# Substitutions in an antibody Fv modelled against a Pseudomonas McjB domain protein

The target is a microcin J25-processing protein McjB C-terminal domain-containing protein from Pseudomonas.

Target sequence: MLDISAVILKSKLGRTRKDAQVDTCSVFAAALYDFLIDRGIPTKMVTAVKKGLGAWAHAVVEVDGRYFDSLGEFSISTYRDRARIHPSVNIDVSYVPDTRADCFEEEFIEMYNFYLRMLNKAVA

Starting Fv, with heavy chain (HC) and light chain (LC) each numbered sequentially: VH: QVQLQESGPGLVEPSGTLSLTCAVSGGSISGEAFWTWVRQTPGTGLEWIGEITHKGYTTYNPSLKSRVTISVDKSKNQFSLKLSSVIAADTAAYYCARKSYTLDYFEYWGQGTLVTVSS VL: DIQMTQSPSSLSASVGDRVSITCRASQNIEDDVNWYQQKPGKAPKLLINAASNRASGVPSRVSGSGSGTDFTLTISSLQSEDFATYYCQQTYSRYYTFGQGTKVEIK

Predicted starting complex, target first:
């Protein structure tokens, strides 16, 4: 069984190249999706949506009810830890299908190629 | 065994377009690989030009990006290079190469073809 | 762009000699360096991947070392088939770059 989080962490894309967390998270998710599909792992692209104060949307992939981004497994718990959210603050995150497929701007195509390359290198 | 063979005119006039094709045999262009062009001069050595995947996704060397187009033709199992507005400095041996998604190096290379830019 | 500065540009050596070729990256690239050998009229051939991993069929006298910014290719006992030009290549960036090459000639 492929350890998805370990591959992501070995790629260093989220820790070294923070663009995969912010500006190009949908591009990273597309590369991770294709990487996993190519290995026969049923995968979906989804958007994690936080409502309320400080709302955001974040592209992730889903495998068997678990979610992943460029820092590894993504959950409300890991988000709280990453963002240092006070325990008394309620967080409402939902997951909706992401239909953006592979269509993105030309400059993001080079980032897709790079993310895919680094993921494949990490497992080699 | 995957084999790669470059073809195209060996002579191009200044300000014209250099056009090369790489024929792939022993494997499919639709495979999971980065299909690549590299060139070489005695003065500058090896220079990576760019790459394309079977989805048509390209990455180009920033120094050449404004003049380079790499394309894939799945029906002919080929990929191609066009370099526009050529100058004498574009005279080089041009290689096509393949890097599988699982590798971090170019595993297959063509024999290379010399292209000369002169009037 | 990551610059790869290779030295020396050429060297003369005899069979049996130990030779070393160095490559310096303009930034930390971890161990993301390949070494290629090229003989006249031929395409480059991979010798070393990931700074130190010998490719299949490469004799044990050829080795790579280094990490970060400084990398070395060493041939411990030069043989006649080792007279060639050697290139380092970084694979850290989405844009590959090569060193300018080192020609190893017979003395």
């Amino acid at each position: 069984m492929l350890d998805i989080s370990a591959v992501i962490l070995k790629s260093k894309l989220g820790r070294t190249r923070k663009d995969a967390q912010v500006d190009t998270c949908s591009v990273f998710a597309a590369a991770l999706y294709d990487f996993l599909i190519d290995r026969g792992i049923p995968t979906k692209m989804v958007t994690a949506v936080k409502k309320g104060l400080g709302a955001w949307a974040h592209a992730v992939v889903e495998v068997d009810g678990r979610y992943f981004d460029s820092l590894g497994e993504f959950s409300i718990s890991t988000y709280r830890d990453r963002a240092r959210i006070h325990p008394s603050v309620n967080i409402d995150v939902s997951y909706v299908p992401d239909t953006r497929a592979d269509c993105f701007e030309e400059e993001f195509i080079e980032m897709y190629n790079f993310y895919l390359r680094m993921l494949n290198k990490a497992v080699a | 065994q995957v084999q790669l063979q470059e073809s195209g005119p060996g002579l191009v006039e200044p300000s014209g377009t250099l056009s090369l094709t790489c024929a792939v045999s022993g494997g499919s262009i639709s495979g999971e690989a980065f299909w690549t062009w590299v060139r070489q001069t005695p003065g500058t050595g090896l220079e990576w030009i760019g790459e394309i995947t079977h989805k048509g996704y390209t990455t180009y060397n920033p120094s050449l990006k404004s003049r380079v187009t790499i394309s894939v033709d799945k029906s002919k199992n080929q990929f191609s290079l066009k370099l526009s507005s050529v100058i004498a400095a574009d005279t080089a041996a041009y290689y096509c190469a393949r890097k599988s998604y699982t590798l971090d190096y170019f595993e297959y290379w063509g024999q290379g073809t010399l292209v000369t830019v002169s009037s | 762009d990551i610059q790869m500065t290779q030295s020396p540009s050429s060297l003369s050596a005899s069979v049996g000699d130990r030779v070393s070729i160095t490559c310096r990256a303009s930034q930390n690239i971890e161990d993301d360096v390949n070494w290629y050998q090229q003989k006249p009229g031929k395409a480059p051939k991979l010798l070393i991947n990931a700074a130190s991993n010998r490719a299949s069929g490469v004799p044990s006298r050829v080795s790579g070392s280094g990490s970060g910014t400084d990398f070395t290719l060493t041939i411990s006992s030069l043989q006649s088939e080792d007279f060639a030009t050697y290139y380092c290549q970084q694979t850290y960036s989405r844009y590959y770059t090569f060193g300018q090459g080192t020609k190893v000639e017979i003395k």

All structures and changes in binding were computed, and none was checked by experiment.

## Design 1: LC S93G and R94I

LC S93G with R94I, both in CDR-L3, gave a predicted gain and became the baseline. Glycine kept the backbone hydrogen bond to target R117. Isoleucine still packed against target F114, though it lost arginine's contact with M111. A nonpolar side chain may suit this hydrophobic patch better, but neither substitution was tested alone.

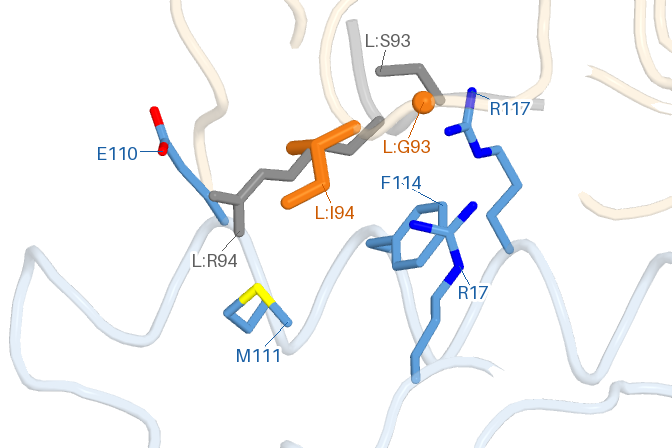
LC R94I and S93G near target M111, F114 and R117, with old side chains gray, new ones orange and target residues blue. Each close-up shows one of several predicted models, with close polar atoms joined by dashes; the text counts only contacts that most of the models share.

## Design 2: LC D32Y and G93Y

Combining LC D32Y and G93Y produced a large predicted loss, and the baseline stood. D32 in CDR-L1 had formed a salt bridge with target K121, and G93 had bonded to target R117. The variant could not be placed reliably, so lost charge pairing and crowding by the tyrosines remained only possible causes.

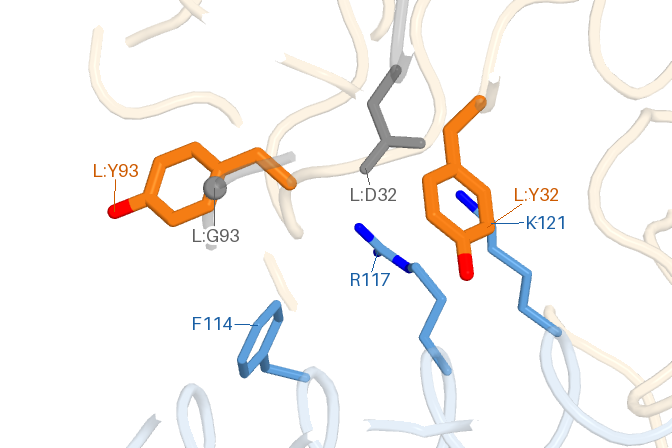
LC G93Y and D32Y with target F114, R117 and K121.

## Design 3: HC E32R

HC E32R left predicted binding essentially unchanged and was not kept. In CDR-H1, glutamate had rested against the like-charged target D38, and arginine turned that contact into a salt bridge. The improved charge match may have been too exposed to water to matter.

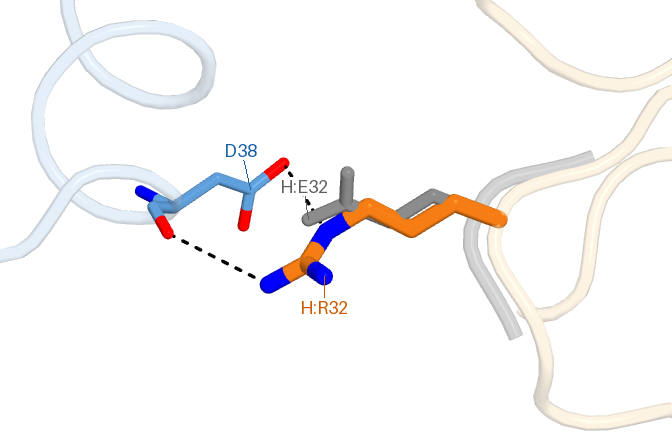
HC E32R beside target D38.

## Design 4: LC T91I

LC T91I made no appreciable predicted difference, so T91 stayed. This CDR-L3 threonine only grazed target R117, and the larger isoleucine merely brushed R117 and K121.

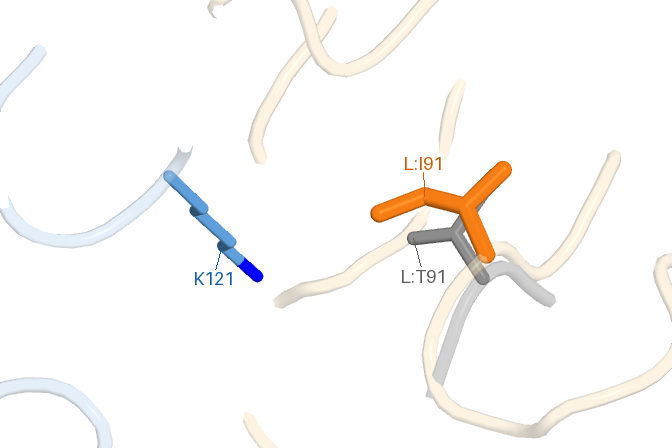
LC T91I near target K121.

## Design 5: HC K99Q

HC K99Q, in CDR-H3, was a poorer predicted binder and was dropped. Lysine and glutamine both made only marginal contact with target R117, so the contacts did not explain the loss.

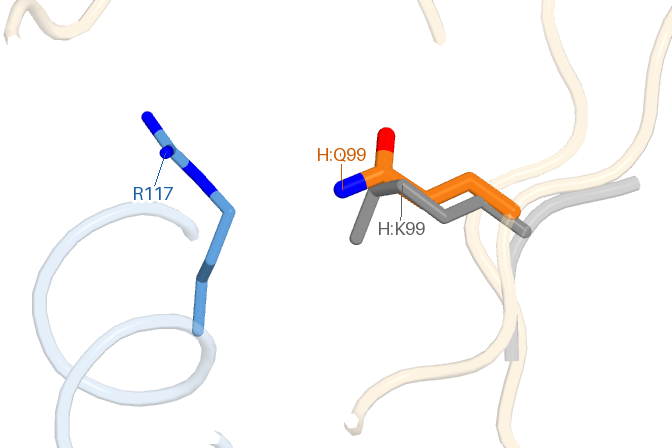
HC K99Q near target R117.

## Design 6: HC T102M and LC G93P

A large predicted loss followed HC T102M with LC G93P, and both were discarded. T102 in CDR-H3 had scarcely reached target A124, while G93 had made its backbone bond to target R117. Proline restricts the backbone and may have distorted CDR-L3, but without a dependable pose or separate tests, the cause stayed open.

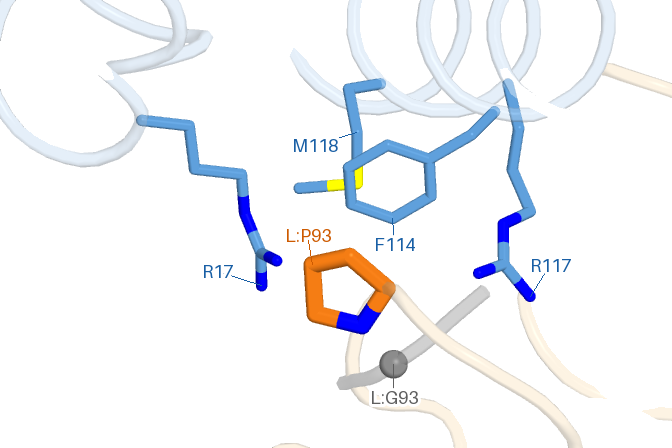
LC G93P, laid onto the earlier design's pose, with target R17, F114 and R117.

## Design 7: HC Y60D and D104N

HC Y60D plus D104N yielded a poorer predicted binder, leaving the baseline in place. In CDR-H2, D60 turned a faint contact with target E110 into a backbone hydrogen bond, but brought like charges together. In CDR-H3, neutral N104 gave up the salt bridge and packing with target K121. Either electrostatic change could have been responsible.

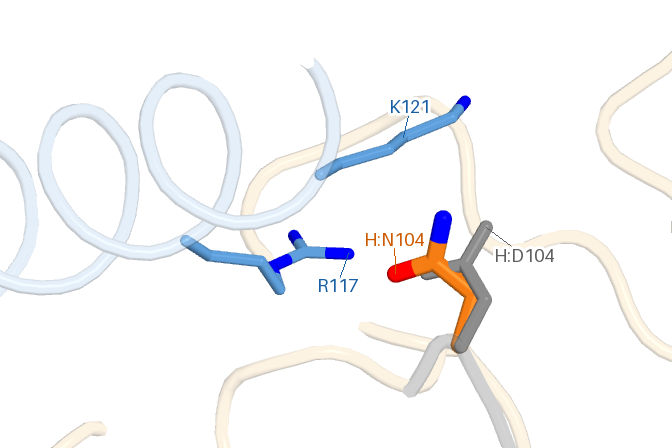
HC D104N with target R117 and K121.

## Design 8: HC T58L

HC T58L resulted in a predicted loss and was set aside. This CDR-H2 threonine had lightly touched target I109, E110 and N113. Leucine made a backbone hydrogen bond to N113, but neighbouring HC Y57 lost its own, suggesting that the loop had shifted without adding a bond.

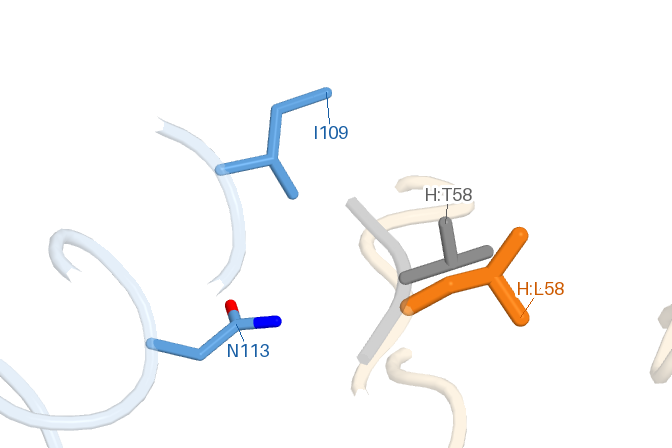
HC T58L near target I109 and N113.

## Design 9: HC D104Y

HC D104Y was a far poorer predicted binder and went no further. Tyrosine still packed against target K121 but could not replace the salt bridge. Although LC E30 gained packing on target K12, HC F34 lost its packing on target R117 and HC Y101 on target N120. Together with design 7, this suggested that K121 favored an acidic partner here.

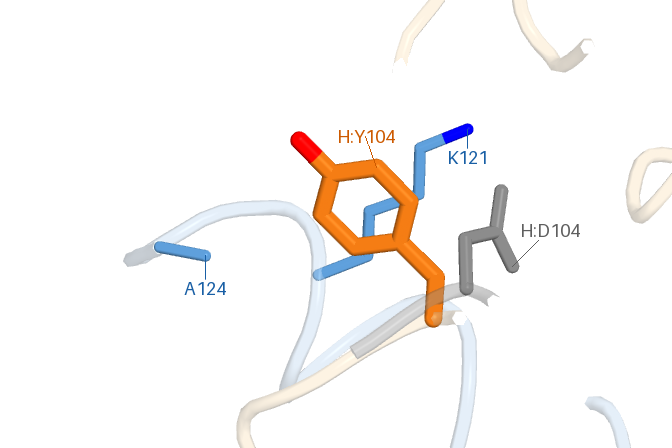
HC D104Y with target K121 and A124.

## Design 10: HC T53I

HC T53I brought a predicted gain and joined the baseline. Threonine in CDR-H2 had hardly reached target N113, whereas isoleucine packed against target Y112. LC I94 also gained contact with target E110. The larger nonpolar side chain probably helped by covering more of the aromatic ring.

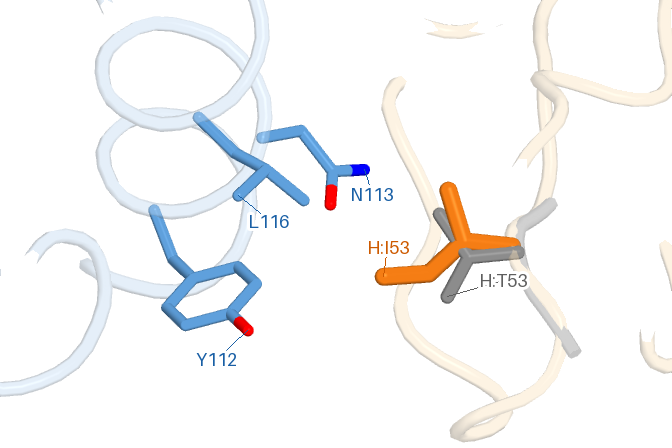
HC T53I with target Y112, N113 and L116.

## Design 11: HC F34L and LC Y95G

Pairing HC F34L with LC Y95G caused a large predicted loss, and neither was retained. F34 in CDR-H1 had packed against target N113 and R117, while leucine held no stable contact. In CDR-L3, glycine gave up tyrosine's hydrogen bond and packing with target E110. HC I53 also left target Y112. New backbone bonds from HC T58 and Y60 apparently could not compensate for removing both rings.

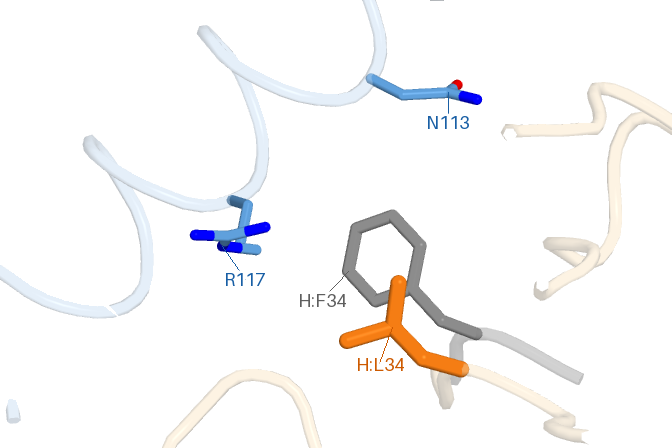
HC F34L with target N113 and R117.

## Design 12: HC Y101E

With HC Y101E the predicted loss was large, so Y101 remained. This CDR-H3 tyrosine had lain against target L116 and N120. Glutamate made no lasting contact, and LC I94 lost its packing on target E110. A smaller, charged side chain was probably ill suited to covering leucine.

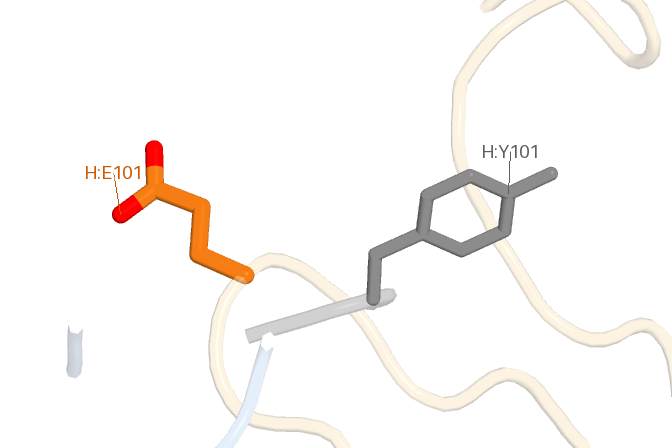
HC Y101E, with the old binder laid onto the new pose and no target residue close enough to draw.

## Design 13: HC F34E and K55R

HC F34E with K55R made a poorer predicted binder and was not adopted. E34 exchanged aromatic packing for a salt bridge to target R117, which HC E51 also engaged. In CDR-H2, R55 kept the bridge to target D34 but traded D102 for D38. Meanwhile HC I53 lost target Y112, and HC Y57 lost its bond to target N113. The added charge pairs seemingly did not repay the lost packing.

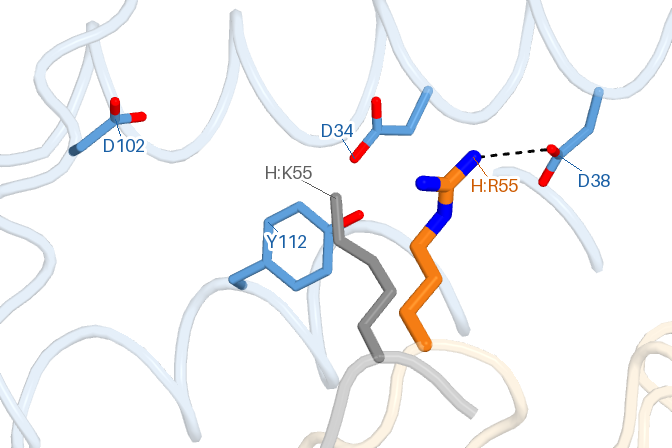
HC K55R with target D34, D38 and D102.

## Design 14: HC Y57H and LC E30Q

HC Y57H and LC E30Q together gave a predicted loss, and the baseline held. Histidine kept the contacts with target I109, Y112 and N113 but no longer reached F104. In CDR-L1, neutral Q30 gave up the salt bridge to target K12. Either the smaller ring or the missing charge could have accounted for the result.

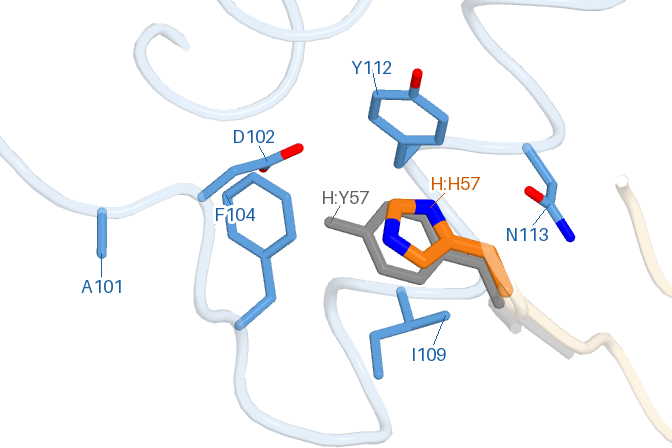
HC Y57H with target F104, I109, Y112 and N113.

## Design 15: LC T91V

Predicted binding stayed level with LC T91V, which was not carried forward. Valine only skimmed target R117, and HC T102 picked up packing on target N120. As in design 4, a nonpolar side chain seemed to add little at this position.

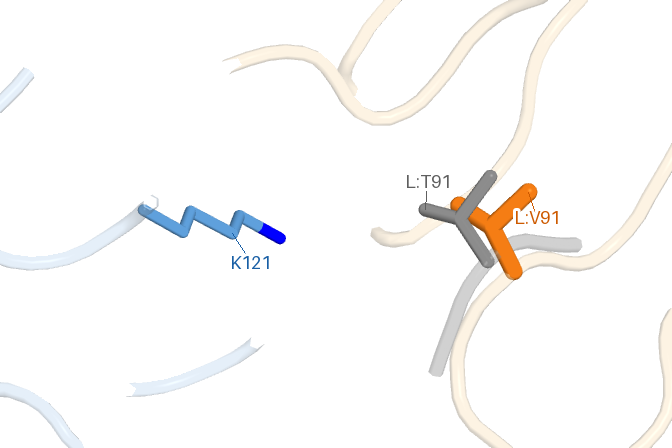
LC T91V near target K121.

## Design 16: HC I53T and LC E30D

HC I53T with LC E30D was a poorer predicted binder, so the baseline was kept. Restoring threonine removed the packing on target Y112 and, judging from design 10, probably contributed. D30 kept its charge but lost target K12, perhaps because it was too short. The bridge from HC K55 to target D102 also disappeared.

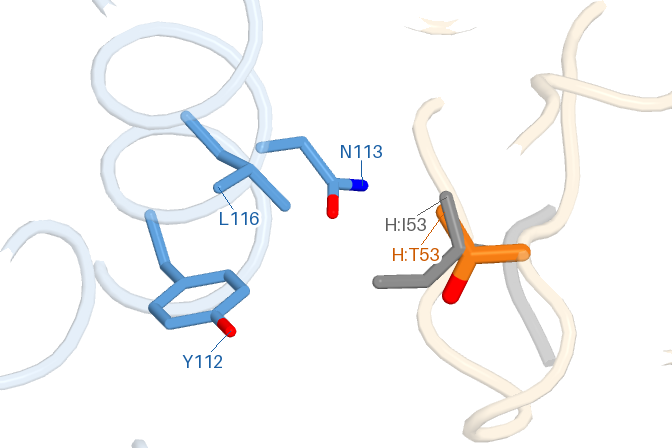
HC I53T with target Y112, N113 and L116.

## Design 17: HC Y57W and Y101Q

HC Y57W combined with Y101Q led to a large predicted loss and was rejected. Tryptophan preserved tyrosine's contacts with target F104, I109, Y112 and N113. Glutamine retained target N120 but lost L116, and HC F34 lost its packing on target N113. Design 12 made the missing ring at HC 101 a likely cause, though the tryptophan's effect was not isolated.

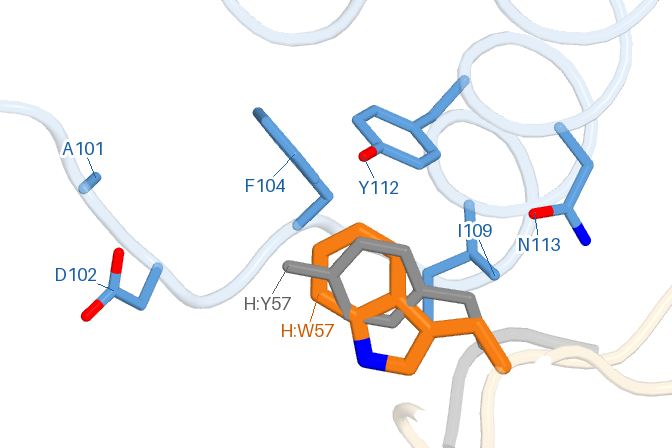
HC Y57W with target F104, I109, Y112 and N113.

## What the predictions favored

Design 10, carrying HC T53I, LC S93G and LC R94I, was the best overall. It showed a large predicted gain over the starting Fv, with moderate confidence in its modelled interface.

Final sequence: VH: QVQLQESGPGLVEPSGTLSLTCAVSGGSISGEAFWTWVRQTPGTGLEWIGEIIHKGYTTYNPSLKSRVTISVDKSKNQFSLKLSSVIAADTAAYYCARKSYTLDYFEYWGQGTLVTVSS VL: DIQMTQSPSSLSASVGDRVSITCRASQNIEDDVNWYQQKPGKAPKLLINAASNRASGVPSRVSGSGSGTDFTLTISSLQSEDFATYYCQQTYGIYYTFGQGTKVEIK

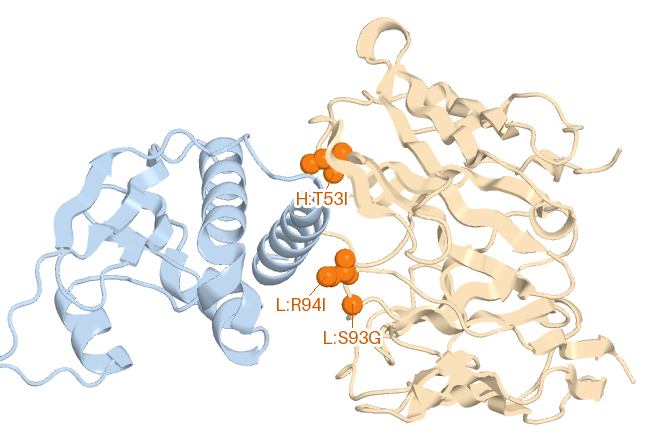
The final complex, with the target pale blue, the binder pale orange and side chains that differ from the start as orange spheres.

The predictions favored nonpolar and aromatic cover along the target helix from I109 to K121. Isoleucines at HC 53 and LC 94 met target Y112 and F114, respectively. HC Y101 covered target L116, HC Y57 reached target F104 and I109, and HC F34 and LC Y96 lay against target R117. Target E110 was held by LC Y95 and HC K65.

Around that core, the favored design kept acids at HC 104 and LC 32 for target K121, glutamate at LC 30 for target K12, and lysine at HC 55 for target D34 and D102. Several of these preferences rested on paired substitutions or modelled contacts alone.

The predictions argued against removing the ring at HC 101, the acid at HC 104 or the lysine at HC 99, and against leucine at HC 58. Less directly, they disfavored tyrosine or proline at LC 93 and trading aromatic packing for extra salt bridges.